# Fitting a minibinder to a mixed helical surface on a cyanobacterial synthase

A binding site that mixes greasy patches with charged side chains makes competing demands. A binder has to cover exposed hydrocarbon while leaving nearby charges either in water or beside a suitable partner. The helical site on our target, an isopropylmalate/homocitrate/citramalate synthase from Cyanophyceae, poses just this problem.

The target sequence is: MSEINDFLYPHSKYNGNFTPKTILFNAKLQEFAQRVSYICNLQTSGKISSDKAWEQIEALWEKLDFSANEMGIN

The starting minibinder, 93 residues long, is: SNLKKFYRFILKAFQAENVDEAYEYMSKALDFLNENGDSFSDKEVEEAVSTFMASMKVQDELIALALADTEESRKRYEKIKKKYAKKVEKLIN

Predicted structure:
């Protein structure tokens, strides 16, 4: 099995309201979750302050909220 | 092509020097897909998002290695970056 095949995540069959916009929003939501987790780890390890972590999460939310509004979700 | 432009952002994410820079390029890849959605067929969107999600899983590993911050984890971090940058380059060509 090639390494590229090991790299590729099989696309799950979505049985709900499947559209390019819902797939894209799901990707943005997953990216948001990943970044929040990273920020939490930085704060836990003492690499950033609580105030800085809060500021960074607020900025991430604002980006996600903007995207949701553009897509008509929110 | 627009799909190749999308892959170029993913490539830059794997070429990034750190996790923060990689995040910026991953985010730009999604923004590009959103801003140019009418230029993609439904199948192209599915392929791009599939590649994006696979790339995010690799970025999860890179993030864990960056947080561990040992000599061994730093070496593995660079090795993984090189491997996946080359894989993404093949999608562009």
């Amino acid at each position: 099995m090639s390494e590229i095949n090991d790299f590729l995540y099989p696309h799950s069959k979505y049985n709900g309201n499947f559209t390019p916009k819902t797939i894209l929003f799901n990707a943005k939501l997953q990216e948001f979750a990943q970044r929040v987790s990273y920020i939490c780890n930085l704060q836990t390890s003492g690499k950033i302050s609580s105030d800085k972590a809060w500021e960074q999460i607020e900025a991430l939310w604002e980006k996600l909220d903007f995207s949701a509004n553009e897509m008509g979700i929110n | 092509s627009n799909l190749k432009k999308f892959y170029r952002f993913i490539l830059k994410a794997f070429q990034a020097e750190n996790v923060d820079e990689a995040y910026e390029y991953m985010s730009k890849a999604l923004d590009f897909l959103n801003e140019n959605g009418d230029s993609f067929s439904d199948k192209e969107v599915e392929e791009a998002v599939s590649t994006f999600m696979a790339s995010m899983k690799v970025q999860d590993e890179l993030i864990a290695l960056a947080l561990a911050d040992t000599e061994e984890s730093r070496k593995r971090y660079e090795k993984i970056k090189k491997k996946y940058a080359k894989k993404v380059e093949k999608l562009i060509n």

The binder meets the target mainly through its helices 2 and 3, with further contacts from helix 4. Each design below makes one replacement in the reference, meaning the best design up to that point. All structures and binding changes come from computer prediction, not from laboratory measurement.

## Design 1: Y23L

Binder Y23, on helix 2, lies against the target's E31, R35 and L60. Exchanging its aromatic ring for a smaller, branched leucine gives a better predicted binder.

The leucine touches target Y38 instead. Binder D20 gives up its salt bridge with target R35 and hydrogen bonds to Y38, binder S27 gains a hydrogen bond to target E31, and binder L67 loses touch with Y38. The smaller side chain probably lets the neighboring polar groups settle into a better arrangement. This design becomes the reference.

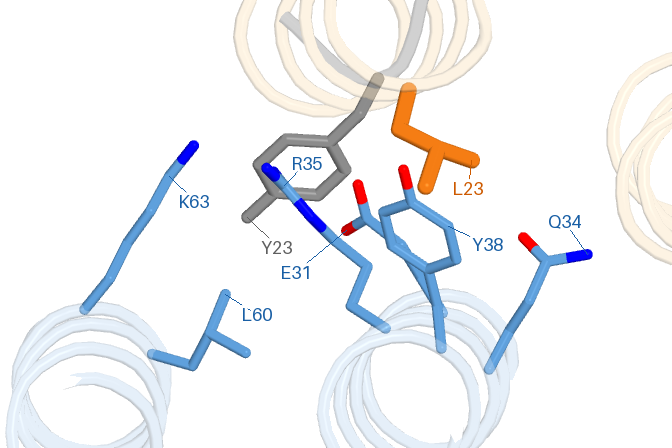
Y23L near target E31, R35, Y38 and L60, with the old side chain in gray, the new one in orange and target residues in blue. Here and below, any dashes link polar atoms that lie close in one sampled model; the description keeps to bonds found in a majority of the models.

## Design 2: L23M

The binder's new L23, resting on target Y38, is replaced with a longer, unbranched methionine. The predicted effect is negative.

Methionine keeps the Y38 contact and also reaches target R35, adding a backbone hydrogen bond. Elsewhere, binder S50, F52 and Y84 lose their respective contacts with target P10, E31 and F7. The extra reach may shift how the whole binder sits. Leucine stays.

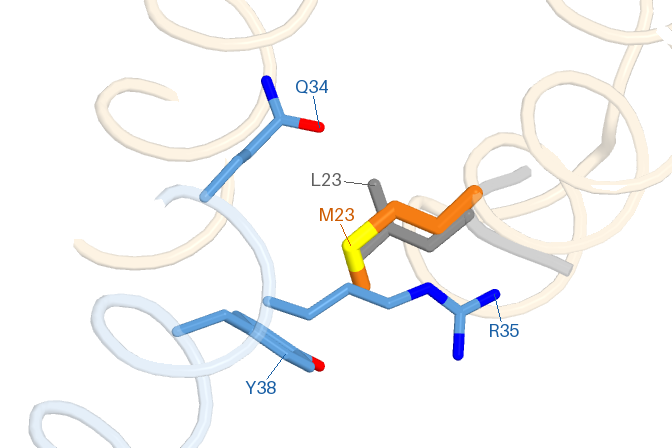
L23M beside target Q34, R35 and Y38.

## Design 3: V19I

One turn earlier on helix 2, binder V19 also leans on target Y38. Isoleucine, one carbon larger, is predicted to leave binding about the same.

It meets the same ring, while distant contacts with target P10 and F7 drop away. Either branched side chain seems to fit here, and the reference keeps valine.

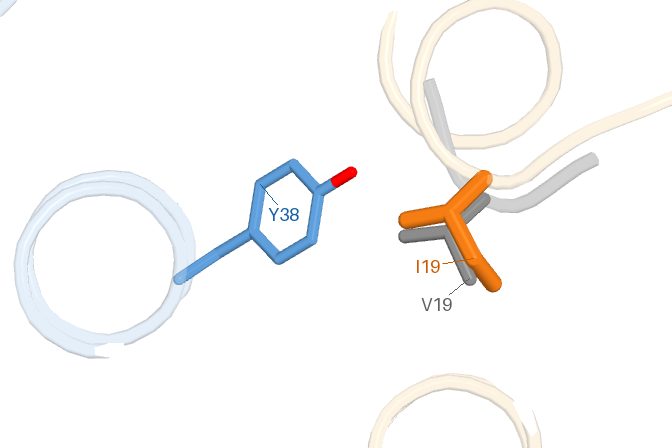
V19I next to target Y38.

## Design 4: M56L

Binder M56, on helix 3, touches target Q30, E31 and Q34 and makes a backbone hydrogen bond with Q34. With leucine in its place, the predicted effect is neutral.

Leucine preserves all of these interactions, which suggests that none depends on methionine's sulfur or flexibility. The replacement is not carried forward.

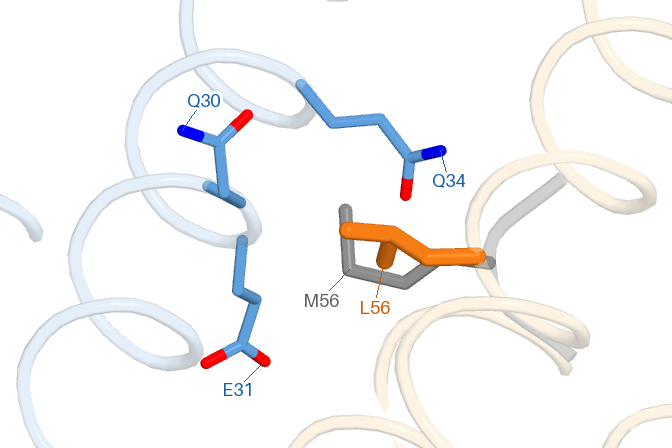
M56L among target Q30, E31 and Q34.

## Design 5: V49I

On binder helix 3, V49 makes a hydrophobic contact with target I23. Enlarging it to isoleucine yields a comparable predicted binder.

The new side chain reaches target L24 and A27 as well as I23. Touching more of the target does not automatically improve a design, and valine remains.

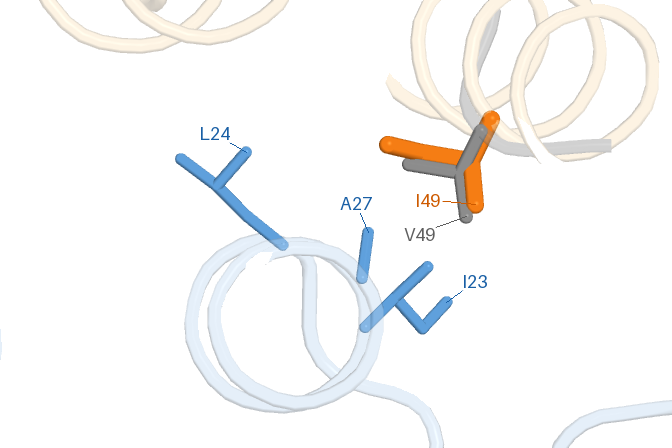
V49I with target I23, L24 and A27.

## Design 6: E46Y

Binder E46, also on helix 3, only grazes target I23. Trading its negative charge for a tyrosine ring makes little difference to predicted binding.

Tyrosine likewise just skims I23, and binder K87 loses contact with target F7. The ring probably buries too little surface to matter, so the reference is unchanged.

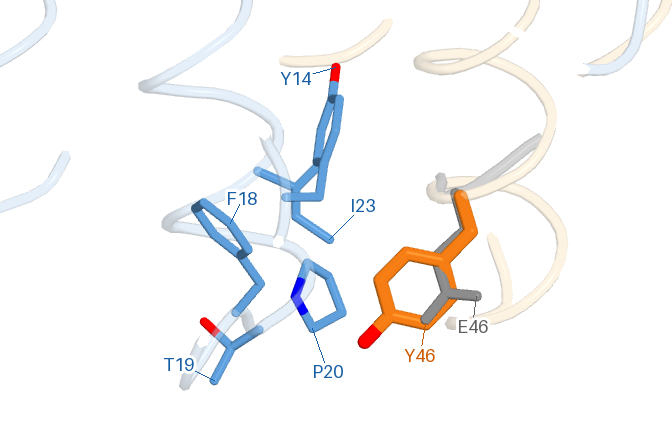
E46Y near target Y14, F18, P20 and I23.

## Design 7: Y84F

Binder Y84, on helix 4, sits against target F7. Phenylalanine removes only its hydroxyl group, and the predicted effect is neutral.

The new ring has no lasting contact with the target. Binder K87 and V88 also part from F7, and binder S50 from target P10, suggesting that these contacts contribute little. Tyrosine is retained.

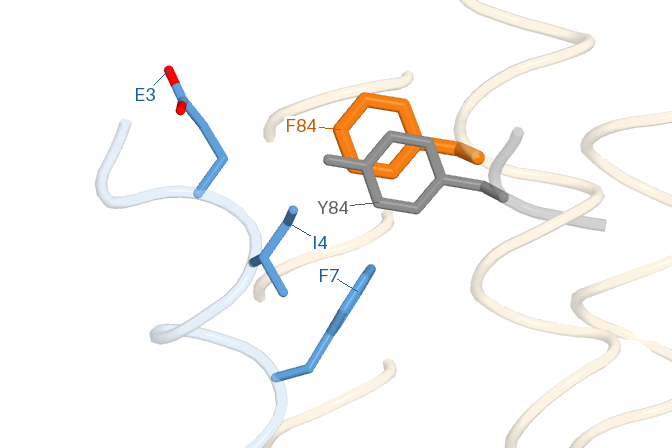
Y84F with target E3, I4 and F7.

## Design 8: K87M

In the reference, binder K87 on helix 4 lies along target I4 and F7. Methionine offers a similarly slender chain without the charge, and is predicted neither to strengthen nor to weaken binding.

It touches the same residues, so lysine's hydrocarbon stem probably already supplies what this patch can use. K87 stays.

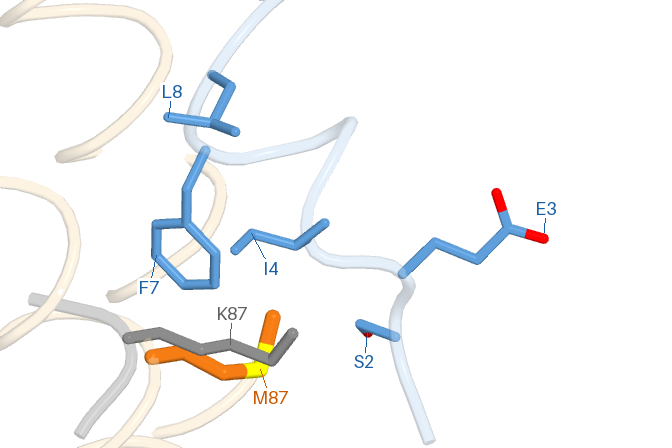
K87M beside target E3, I4 and F7.

## Design 9: N34E

Binder N34, on helix 2, contacts target L24 and K28 in the reference. Replacing it with the longer, negatively charged glutamate is predicted to strengthen binding.

Glutamate keeps those contacts, forms a salt bridge with K28, hydrogen bonds to target S67 and touches target M71. Its carbon stem can lie against the nonpolar residues while its carboxylate finds polar partners, which likely explains the gain. Some contacts with target F7 and P10 are lost. The new reference carries Y23L and N34E.

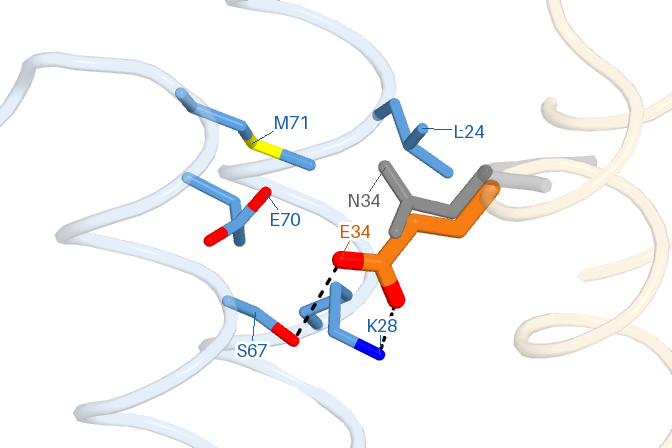
N34E among target L24, K28, S67 and M71.

## Design 10: S50I

Binder S50, on helix 3, has no consistent target partner in this reference. Putting a hydrophobic isoleucine there produces a similar predicted binder.

Isoleucine only brushes target L8, apparently too lightly to gain much from excluding water. Serine is kept.

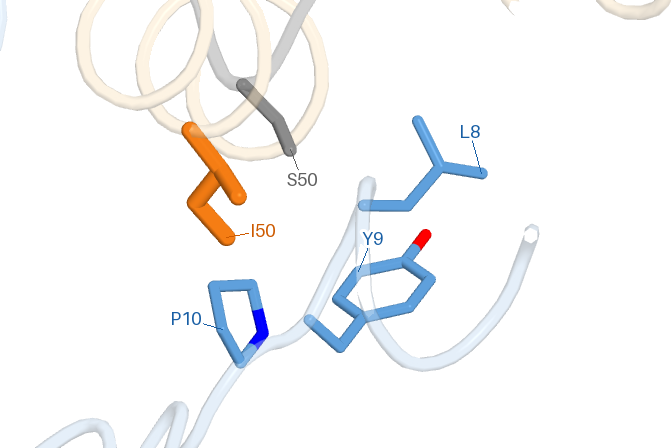
S50I near target L8, Y9 and P10.

## Design 11: L23W

Binder L23, in contact with target Y38, becomes tryptophan, the largest side chain. The result is a far poorer predicted binder.

Tryptophan lies against target E31 and R35 instead of Y38, much as the starting tyrosine did. Binder E24 loses its salt bridge with R35, binder S27 its backbone hydrogen bond with E31, and binder I63 its contact with target Q34. A bulky ring here appears to crowd the charged residues and disrupt their pairing. The reference keeps leucine.

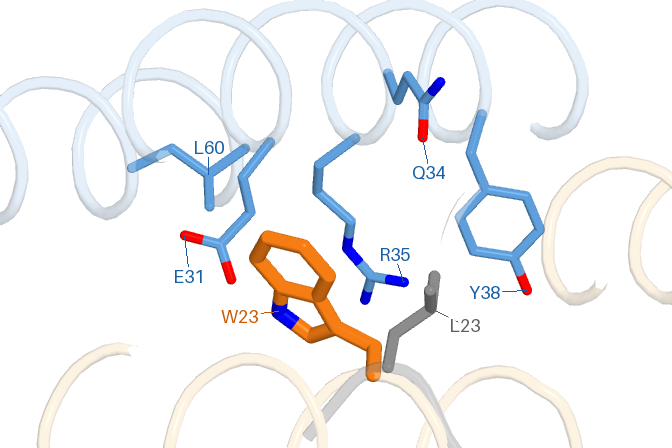
L23W with target E31, Q34, R35 and Y38.

## Design 12: V19W

Tryptophan next takes the place of binder V19, another neighbor of target Y38. This is predicted to weaken binding greatly.

The ring meets target L42 rather than Y38. The hydrogen bond from binder D20 to Y38 disappears, along with binder S27's backbone hydrogen bond to target E31 and binder M56's contact with target Q30. A space that accepts valine or isoleucine is probably too tight for tryptophan, which may displace helix 2. Valine stays.

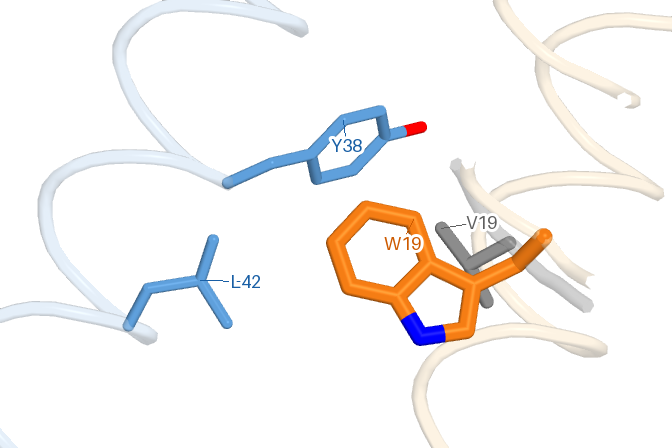
V19W beside target Y38 and L42.

## Design 13: K57S

Binder K57, on helix 3, makes no persistent contact with the target. When it is shortened to an uncharged serine, the predicted effect is neutral.

Serine finds no partner either, so this position seems to lie outside the working interface. The replacement is set aside.

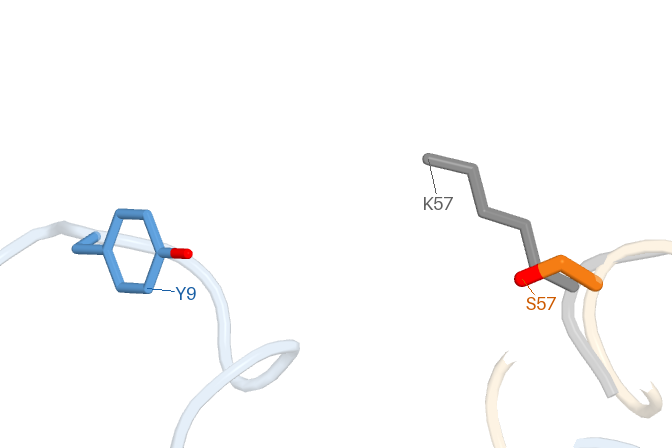
K57S with target Y9.

## Design 14: S50V

Binder S50, still without a regular contact, is now replaced with valine. Predicted binding is essentially unchanged.

Valine makes only glancing contact with target L8 and P10. As with isoleucine, the added hydrocarbon probably remains mostly exposed, and the reference retains serine.

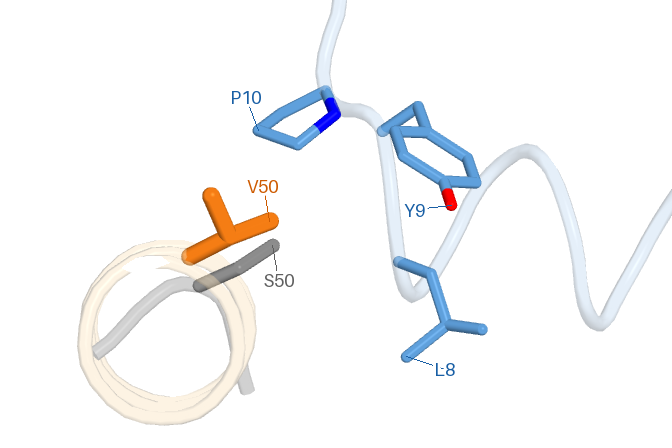
S50V near target L8, Y9 and P10.

## Design 15: M53L

Binder M53, on helix 3, nestles against target A27 and Q30. The leucine version is about as good a predicted binder.

Leucine covers the same residues, suggesting that this spot accepts either shape of medium-sized nonpolar side chain. Methionine remains.

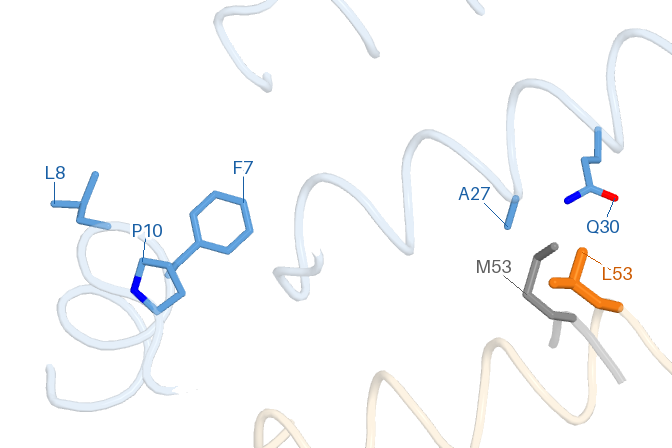
M53L with target F7, A27 and Q30.

## Design 16: M56N

Binder M56, which spans target Q30, E31 and Q34, is changed to a short, polar asparagine. The predicted effect is neutral.

Asparagine loses methionine's packing but keeps the backbone hydrogen bond with Q34 and adds another hydrogen bond to that residue. The polar interaction may offset the lost contact, or the packing shared by methionine and leucine may count for little. M56 is kept.

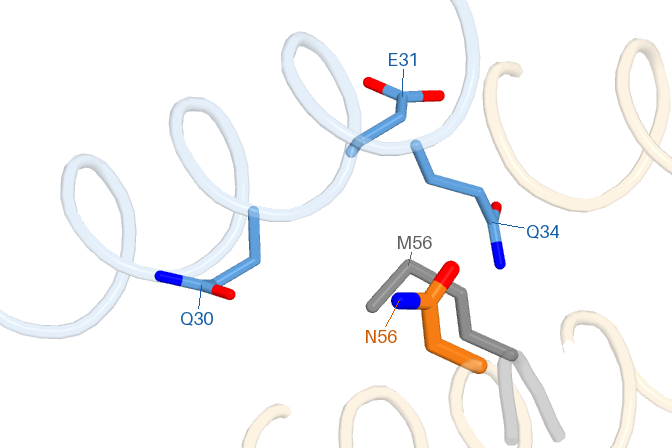
M56N among target Q30, E31 and Q34.

## Design 17: D42T

Binder D42, on helix 3, rests against target P20. An uncharged threonine here is predicted to leave binding much as it is.

Threonine touches the same proline, a contact that presumably has no use for a charge. The reference keeps aspartate.

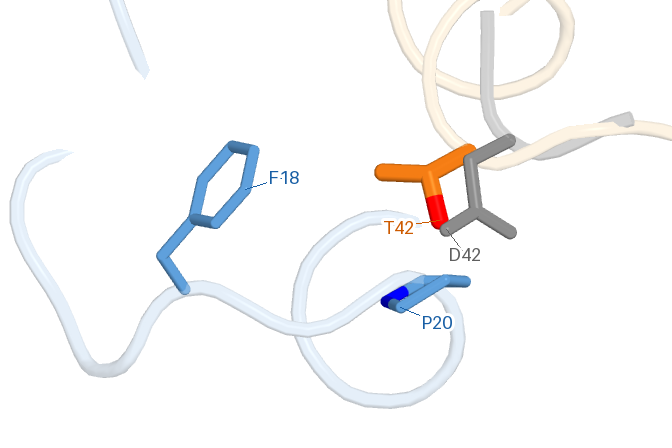
D42T beside target F18 and P20.

## The resulting binder

The best of the series is design 9, which combines Y23L and N34E. It is a far better predicted binder than the start, and its interface is modelled with confidence.

Its sequence is: SNLKKFYRFILKAFQAENVDEALEYMSKALDFLEENGDSFSDKEVEEAVSTFMASMKVQDELIALALADTEESRKRYEKIKKKYAKKVEKLIN

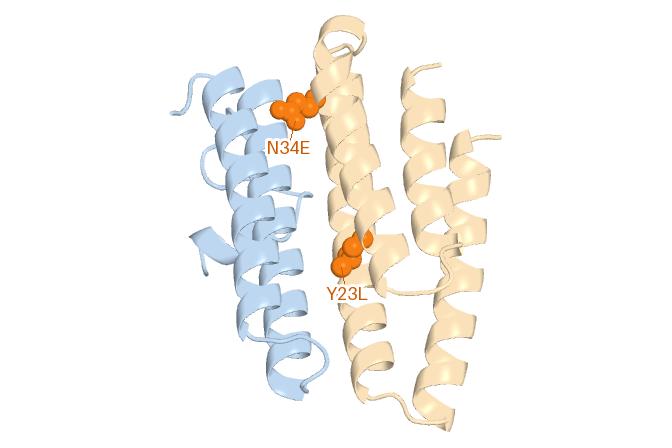
The whole final complex, with the target in pale blue, the binder in pale orange and the side chains changed by Y23L and N34E as orange spheres.

## What this target wants from a binder

The predictions respond most to binder helix 2. Beside target Y38, they favor compact, branched hydrophobic side chains: valine or isoleucine at binder position 19 and leucine at 23, with binder D20 hydrogen bonding to the tyrosine. At binder position 34 they favor glutamate over asparagine, probably because it can pair with target K28 and S67 while lying against L24 and M71. Between these positions, binder E24, S27 and D31 form a polar network with target R35, E31, K28 and K63, though none is varied here.

Helix 3 supplies a broad supporting surface. The predictions accept valine or isoleucine at binder position 49, methionine or leucine at 53, and methionine, leucine or asparagine at 56. Binder D60, I63 and L67, also untested, extend that surface over target Q34, Y38 and N41. The replacements tried at binder positions 42, 46, 50, 57, 84 and 87 bring no predicted gain.

The main thing to avoid is bulk near target Y38 and R35. Tryptophan at binder position 19 or 23 is predicted to weaken binding sharply, and tyrosine and methionine at 23 also fall short of leucine. The predictions favor side chains that cover Y38 while leaving room for the surrounding hydrogen bonds and salt bridges.